# Fitting a minibinder to a patchwork of rings and charges

How do you cover a surface that is oily in one place and charged in the next? This site on a putative acetyltransferase from Chlamydiia combines a helix bearing aspartates and lysines, several aromatic rings, and a loop with exposed backbone groups. A binder must bury the greasy parts while leaving the polar ones with partners or water.

Our starting point is a three-helix minibinder of 63 residues. Every structure and binding verdict here comes from a computed prediction, not a measurement.

Target sequence: MNLIPDSPEYDIRYSKVEDLEYLKQWVSHPESVKWYPVSSEKDIDDMTKNWIGFSRFGASLTADYKGKPVGIATLFLMPYRKLIHHCLLYFVVDPEHKRQGVGTSIVKNATHLAKTYFRFEKVHLETYEGSPSLSLLKKVGYREIVRQDHFVKLEDGSYLARVIMEVELEGFTNG

Starting binder: MSVAEEHYDEVREFYKKRLKELLKELEEVAGDPKKAEEVANAIAILAYQAGGNVEELLSLLND

Predicted starting complex, target first:
């Protein structure tokens, strides 16, 4: 059953450094934290500061729902001349936000930003088997280019594959 | 020239600043193996997110 209709109450804006507290809260949430290479609260603090720091370059977008931040998507700009033609995408949606579509919307807008403003050739990101981001990214137009079975070993002894997703921006169109 | 190229020097300075802060922290906590490991992990995460390795990240300091 579709519980969350599309709503005109979403707004997509450039992120502010002050969005850090929301970003930290979402990344540290039990539903989210396992997808990041962090083992301590300090790791989360450092990673989220680096993440939101890209807002200074116009590389980060925040989705607001009824005036409250509910998601962030950020292009990680690279400091090496040989890599300047592409970027990494990081995104997170408030795991307690029940409305559908915000993730798709903010990823589409970040991908459009990468193509038209920054003029990158490609956007890449890492995700994992079982993550809802997989189907979302495919819907937006990303394709799986690498799959590494048994990459993550969980506490219960089971495994997850690591999946690298990519989009070539020349062919990307934003609806 | 692309917007990414226009920001290139500022992006390098952003990573240099974070790296210098982490190296200073590492020096400050050298007597505490657990804290030193946490800072070393933060440096590794920064290098990975920059798309290279730790050696390439450290090379940013060799302007």
């Amino acid at each position: 059953m579709n519980l969350i209709p599309d709503s005109p109450e979403y707004d997509i804006r450039y992120s502010k450094v002050e969005d850090l507290e929301y970003l930290k809260q979402w990344v540290s949430h039990p539903e989210s934290v396992k997808w990041y290479p962090v083992s301590s609260e300090k790791d989360i603090d450092d990673m989220t500061k680096n993440w939101i720091g890209f807002s200074r370059f116009g590389a980060s977008l925040t989705a607001d729902y009824k005036g409250k931040p509910v998601g962030i998507a950020t292009l990680f700009l690279m400091p090496y001349r040989k890599l300047i033609h592409h970027c990494l995408l990081y995104f997170v949606v408030d795991p307690e936000h029940k409305r559908q579509g915000v993730g798709t919307s903010i990823v589409k807008n970040a991908t459009h930003l990468a193509k038209t403003y920054f003029r990158f050739e490609k956007v890449h990101l890492e995700t994992y088997e079982g993550s809802p981001s997989l189907s979302l990214l495919k819907k937006v137009g990303y394709r799986e280019i690498v799959r590494q079975d048994h990459f993550v070993k969980l506490e219960d002894g089971s495994y997850l594959a690591r999946v690298i997703m990519e989009v070539e921006l020349e062919g990307f169109t934003n609806g | 020239m692309s917007v990414a190229e226009e920001h290139y020097d500022e992006v390098r300075e952003f990573y240099k600043k974070r790296l210098k802060e982490l190296l200073k922290e590492l020096e400050e906590v050298a007597g505490d193996p657990k804290k030193a490991e946490e800072v070393a992990n933060a440096i590794a995460i920064l290098a990975y997110q920059a798309g290279g390795n730790v050696e390439e990240l450290l090379s940013l300091l060799n302007d």

Each mutant is built on, and compared with, the best design so far, called the current lead. Target residues are labelled as such, and all others belong to the binder.

## Around the rim of the site

A42 rests against target D46, and Y48 hydrogen-bonds to target E126. Would A42S/Y48F be a step backward?

Result: No, it is a predicted step forward, and becomes the current lead. S42 adds a hydrogen bond to target D46, while F48 trades its hydrogen bond for contact with target Y90 and stays against target E126. Either mutation could explain the gain.

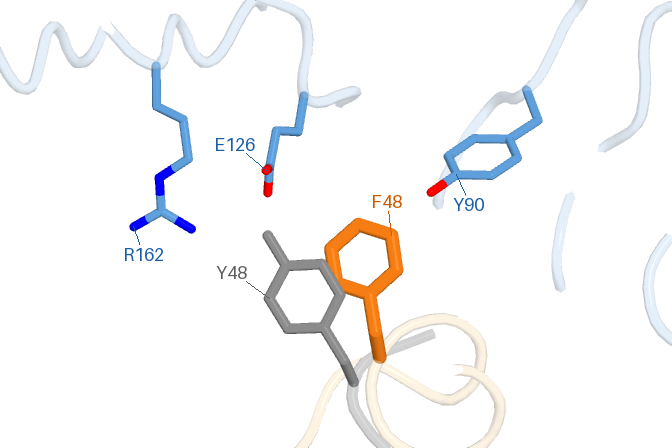
Y48F beside target Y90, E126 and R162, with the old side chain gray, the new one orange and target residues blue. These views use one predicted model apiece and draw its polar contacts as dashes; the discussion ignores those that don't recur across predictions.

A4 touches target F120, while E38 only grazes target K42 and D43. Is A4F/E38L a favorable change?

Result: It is predicted to be about neutral, so the lead stays. F4 reaches target L77 and I84, and L38 meets target K42. Neighboring V3 and E5 lose contacts, perhaps cancelling the benefit.

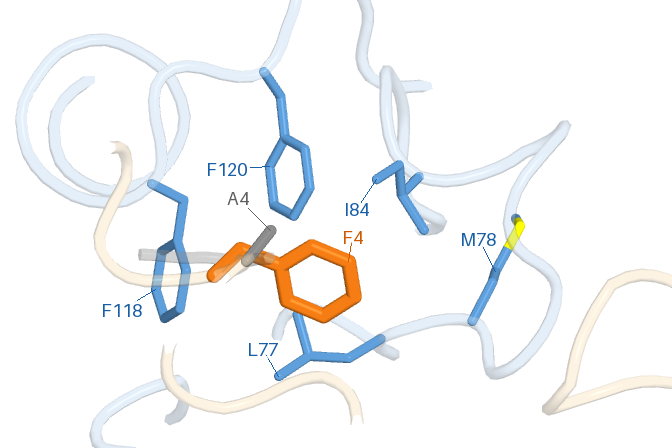
A4F among target L77, M78, I84, F118 and F120.

## The proline loop and its neighboring helix

A50 and L60 both sit against target P79 and Y80. Is A50L/L60M worth making?

Result: Probably not, as predicted binding falls sharply. M60 keeps its contacts, but L50 loses target Y80, and F48 leaves target Y90. Leucine may be too bulky to let the helix settle against the loop.

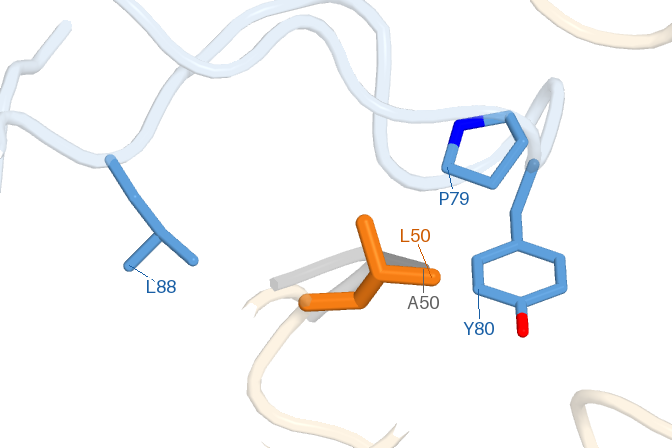
A50L beside target P79, Y80 and L88.

F14 covers target N50, G53, F54 and F57. R18 salt-bridges target D46 and hydrogen-bonds to target N50, while L22 brushes target D46. Is F14M/R18A/L22I a tighter or looser binder?

Result: Looser, by prediction. M14 loses target N50, A18 cannot make arginine's polar bonds, and I22 has no stable contact. A thinner grip on the target helix is the likely cause.

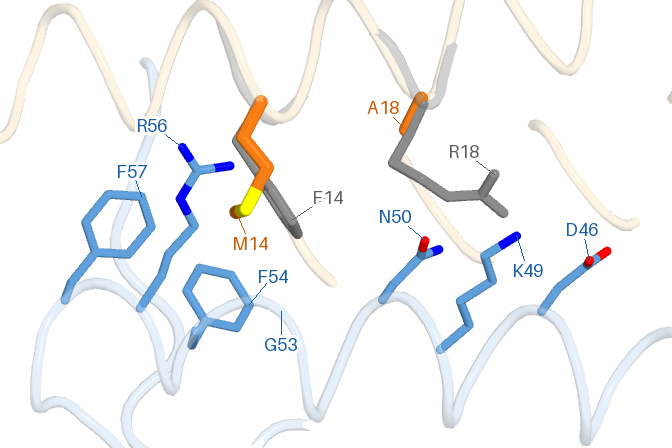
F14M/R18A facing target D46, K49, N50, G53, F54, R56 and F57.

Y8 lies along target P79, Y80, R81 and I84, hydrogen-bonding to the target R81 backbone. L46 touches target N50, and E56 touches target Y80 and salt-bridges target K82. Say we make Y8E/L46V/E56P: gain, loss or no real change?

Result: A large predicted loss. E8 forms a salt bridge with target R81, but gives up the backbone bond and target P79 and Y80. V46 pulls back, and P56 drops a salt bridge and may strain its helix, so the blame could be shared.

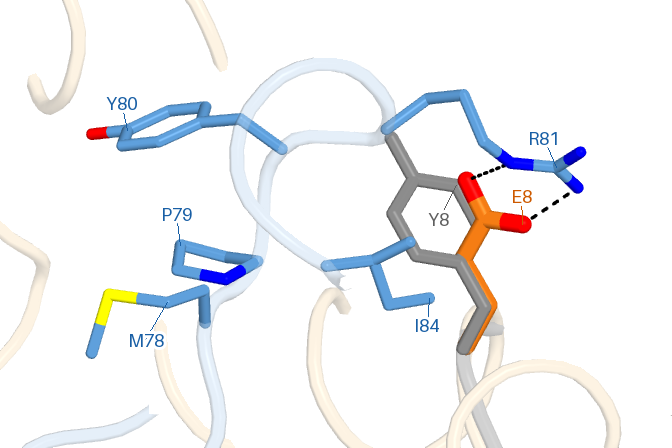
Y8E beside target M78, P79, Y80, R81 and I84.

V3 meets target Y117 and F118, E38 skims target K42 and D43, and L60 leans on target P79 and Y80. Does V3G/E38K/L60F gain or lose affinity?

Result: Neither, as computed affinity is roughly conserved. G3 makes a backbone hydrogen bond with target Y117, possibly offsetting its missing side chain. K38 stays peripheral, and F60 keeps the same loop partners. The lead is unchanged.

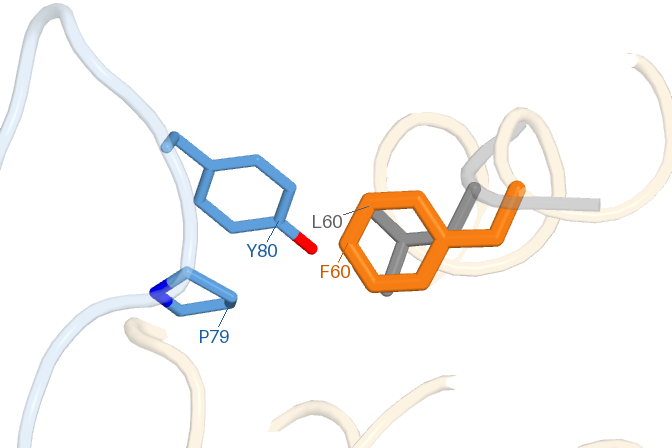
L60F against target P79 and Y80.

## Charges and rings along the target helix

H7 touches target F57. R18 bonds with target D46 and N50, but also sits near the like-charged target K49. Would H7Y/R18K set the binder back?

Result: No, the prediction is more like standing still, and neither mutation is kept. K18 retains the hydrogen bond, shedding both the salt bridge and the close positive neighbor. Y7 adds target F118. These effects may balance, and the salt bridge appears dispensable here.

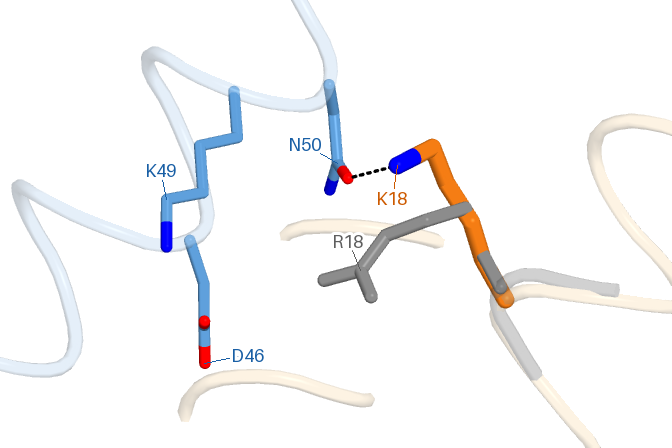
R18K near target D46, K49 and N50.

F14 spans target N50, G53, F54 and F57, E38 hovers near target K42 and D43, and V39 contacts target K42. Is F14N/E38K/V39D favorable?

Result: No, it is predicted to be unfavorable. D39 gains a salt bridge to target K42 and K38 remains marginal, but N14 only grazes target R56 and F57. A small amide is probably a poor substitute for a ring on this aromatic patch.

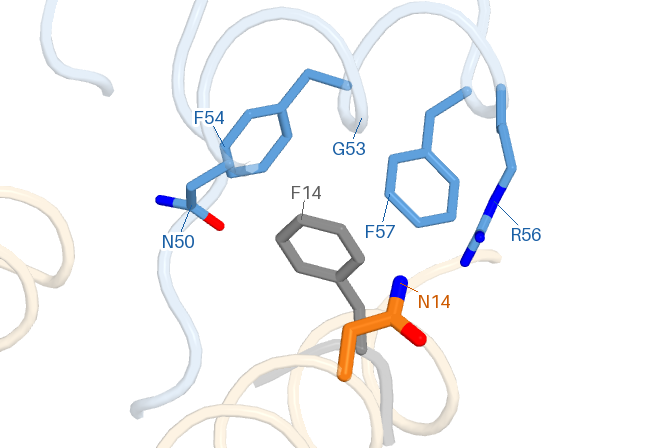
F14N opposite target N50, G53, F54, R56 and F57.

V3 rests on target Y117 and F118, while E56 touches target Y80 and pairs with target K82. Is V3E/E56Y worth a try?

Result: Probably not, since binding is expected to fall. E3 adds a hydrogen bond to target Y117 and Y56 reaches target L83, but the salt bridge goes and L60 loses target P79. Holding a charge against aromatic rings may also be costly.

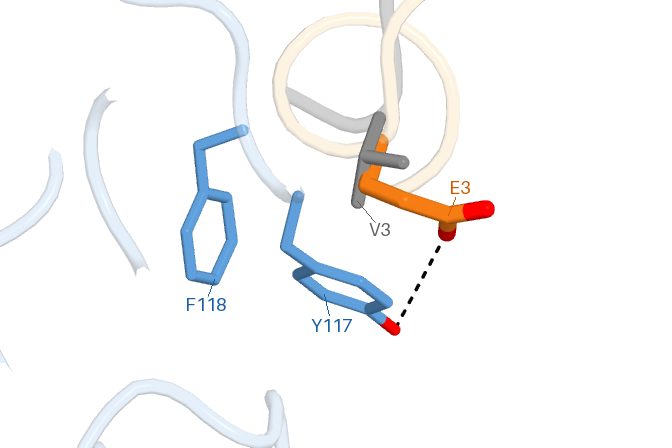
V3E beside target Y117 and F118.

R18 engages target D46, K49 and N50, and G52, in a binder loop, scarcely reaches target Y80. Does R18E/G52S bind more tightly or more loosely?

Result: More loosely, in the model. E18 pairs with target K49 and S52 hydrogen-bonds to target Y80. Those bonds seem not to repay the loss of arginine's partners, or of contact between A50 and target Y80.

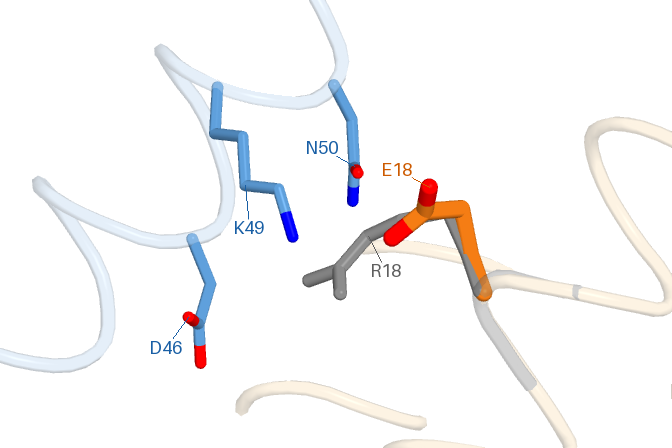
R18E near target D46, K49 and N50.

## Where the binder's helices cross the site

E10 touches target F57, S42 hydrogen-bonds to target D46, and A50 nestles against target P79 and Y80. Suppose we make E10G/S42M/A50I: gain, loss or little change?

Result: A large computed loss. G10 almost loses contact, and M42 reaches target K42 but forfeits the hydrogen bond. I50 still touches the loop, yet I45 leaves target D43 and M47, suggesting that added bulk shifts the binder's second helix.

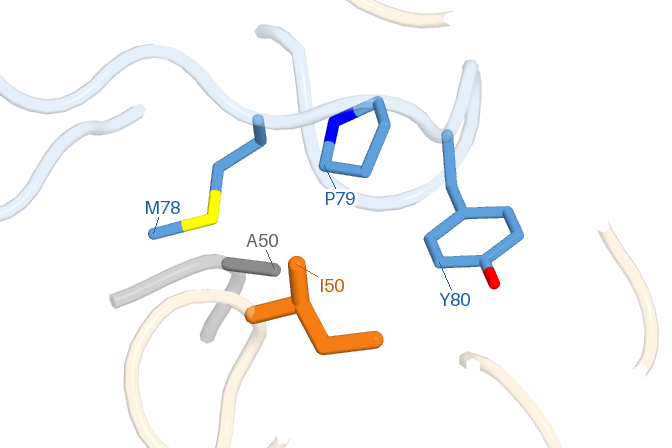
A50I beside target M78, P79 and Y80.

F14 lies over target N50, G53, F54 and F57, and A50 abuts target P79 and Y80. Does F14W/A50E gain or lose affinity?

Result: It loses a great deal of predicted affinity. Both new residues keep the old partners, and E50 even hydrogen-bonds to target Y80, so their own contacts do not explain the drop. V11 and R12 lose their close fit to target P79, which may reflect crowding.

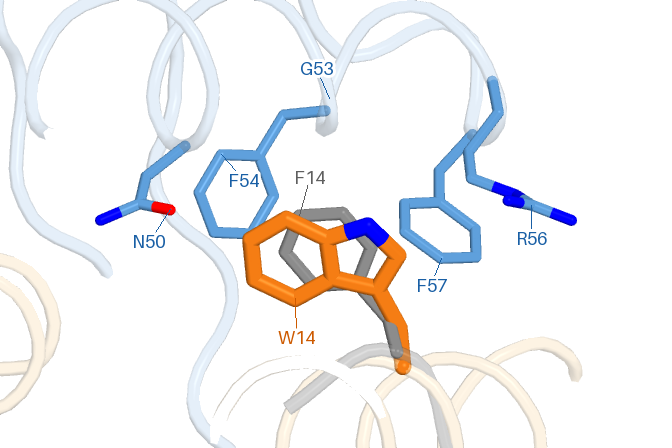
F14W opposite target N50, G53, F54, R56 and F57.

E10 contacts target F57, R12 hydrogen-bonds to the backbone of target P79, and R18 bonds with target D46 and N50. Would E10T/R12E/R18K be a step backward?

Result: Yes, predicted binding worsens greatly. The binder cannot be placed reliably, so there are no new contacts to read. R18K is tolerated alongside H7Y, which points toward the other mutations, especially R12E: a carboxylate cannot donate arginine's hydrogen bond.

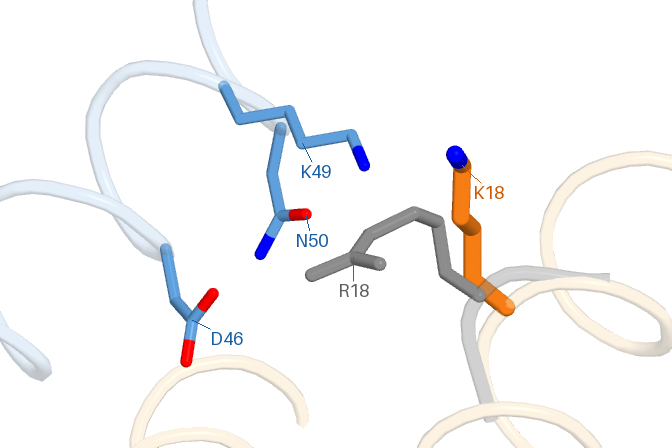
R18K near target D46, K49 and N50, with the mutant laid onto the current lead's pose.

V3 touches target Y117 and F118, I45 meets target D43 and M47, and L57 has a backbone hydrogen bond to target Y80. Does V3I/I45V/L57V favor binding?

Result: No, the prediction is unfavorable. I3 and V57 preserve their contacts, but V45 loses target D43 and neighboring L46 loses target N50. Shortening residue 45 may matter, as may valine's weak preference for helices.

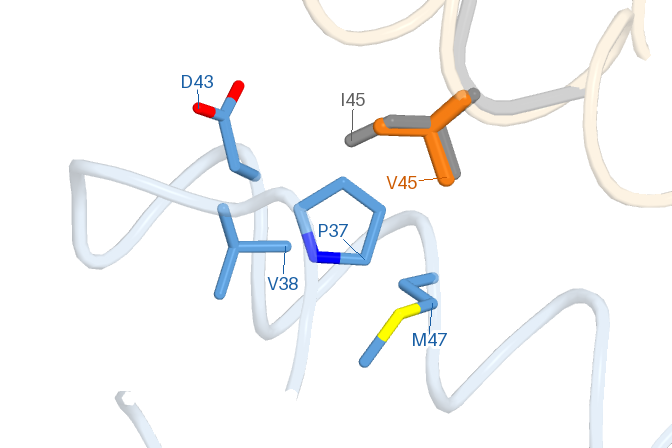
I45V among target P37, V38, D43 and M47.

R18 bonds with target D46 and N50, while A50 lies against target P79 and Y80. Is R18H/A50N worth it?

Result: Probably not, as binding is predicted to fall steeply. H18 only brushes target N50, N50 of the binder hardly meets the loop, and F48 loses target Y90. The binder seems to loosen in both places at once.

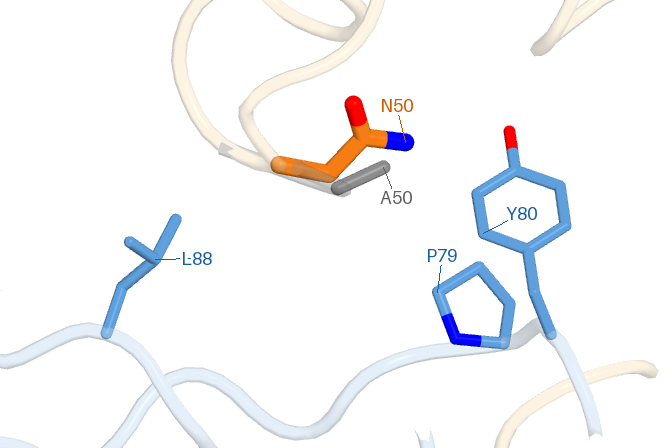
A50N beside target P79, Y80 and L88.

## Along the target loop's backbone

Y15 contacts target F54 and P79 and hydrogen-bonds to the backbone of target L77. E21 grazes target K49, and E56 touches target Y80 and salt-bridges target K82. Is Y15F/E21D/E56N tighter or looser than the current lead?

Result: Tighter, by prediction, and it becomes the current lead. F15 keeps the ring contacts without the hydrogen bond, D21 has no lasting contact, and N56 exchanges the salt bridge for a backbone hydrogen bond to target Y80. F48 also reaches target L88, and Q49 target Y90. The binder may sit more snugly, though no single mutation can be credited.

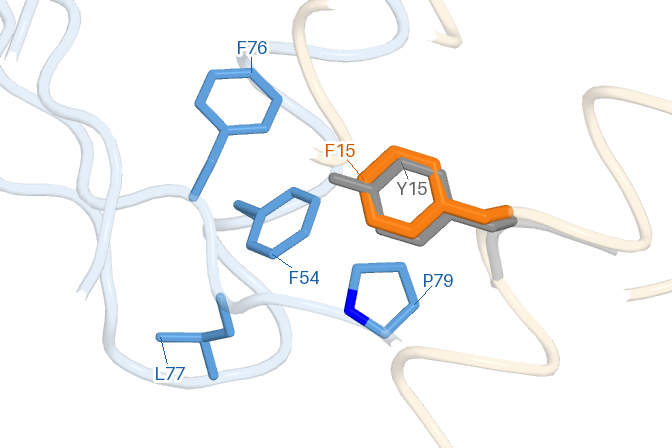
Y15F among target F54, F76, L77 and P79.

Y8 still lines target P79, Y80, R81 and I84 and bonds to the loop backbone, while S42 bonds to target D46. Say we introduce Y8K/S42N: gain, loss or no real change?

Result: A large predicted loss. N42 adds a hydrogen bond to target D43, but K8 retains only target I84. As with Y8E, removing the tyrosine from the loop is the likeliest explanation.

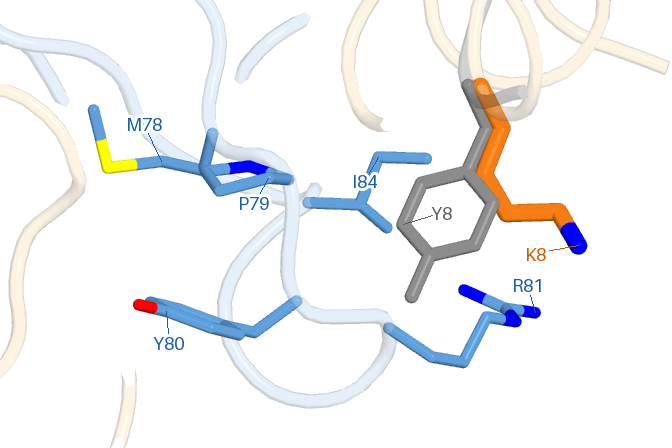
Y8K beside target M78, P79, Y80, R81 and I84.

V11 sits among target F54, F57, L77 and P79, and R12 holds the target P79 backbone. Does V11T/R12H gain or lose affinity?

Result: Modelled affinity drops sharply. T11 picks up target M78 but leaves both phenylalanines, and H12 loses the backbone bond. A hydroxyl in an oily cluster and a shorter hydrogen-bond donor could each contribute.

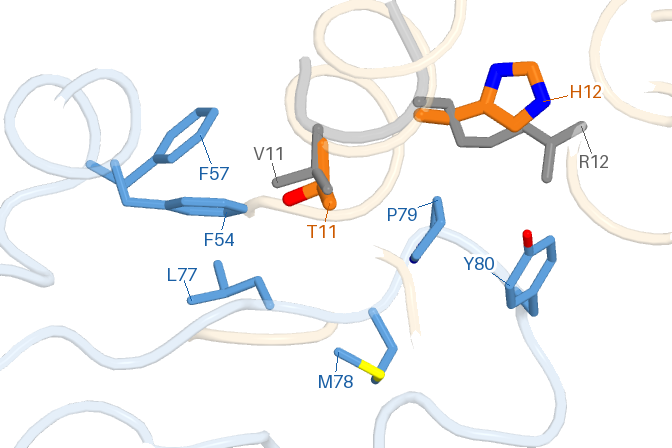
V11T/R12H beside target F54, F57, L77, M78, P79 and Y80.

## The interface as a whole

The best design carries A42S/Y48F and Y15F/E21D/E56N. It is predicted to bind far better than the starting binder, with a confidently modelled interface.

Final binder: MSVAEEHYDEVREFFKKRLKDLLKELEEVAGDPKKAEEVANSIAILAFQAGGNVENLLSLLND

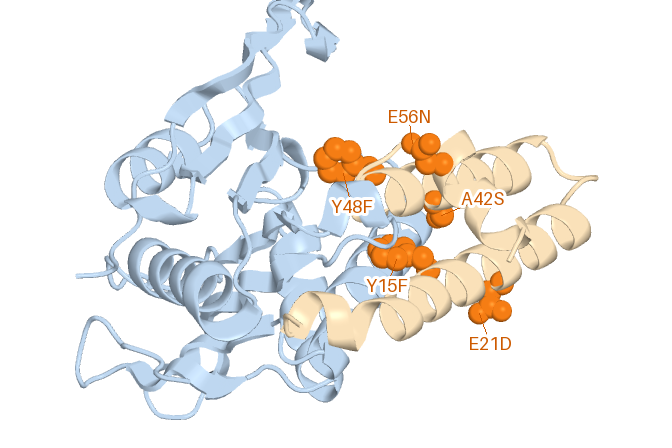
The final complex, with the target pale blue, the binder pale orange and side chains that differ from the start as orange spheres.

What does this target want? Mutations always come in groups here, so lessons about single positions are inferences. Above all, the predictions favor a close fit around target P79 and Y80: tyrosine at binder position 8, arginine at 12 to reach the backbone, and alanine at 50. Every mutant that enlarges residue 50 fares far worse, whether the replacement is oily, polar or charged.

Over target F54 and F57, they favor nonpolar V11, F14 and F15, while F48 covers target L88 and Y90. Neither 15 nor 48 appears to need a hydroxyl. The polar stretch of the target helix suits a long positive side chain at 18, a small hydrogen-bonding one at 42 and isoleucine at 45. On the third helix, N56 fits beside target Y80.

Binder positions 4, 7, 38 and 60 look more forgiving. The predictions argue against crowding the loop, replacing the rings at 8 and 14, or reversing the charges at 12 and 18. Above a well-fitted surface, a new salt bridge is no guarantee of better predicted binding, especially when it comes at the price of that fit.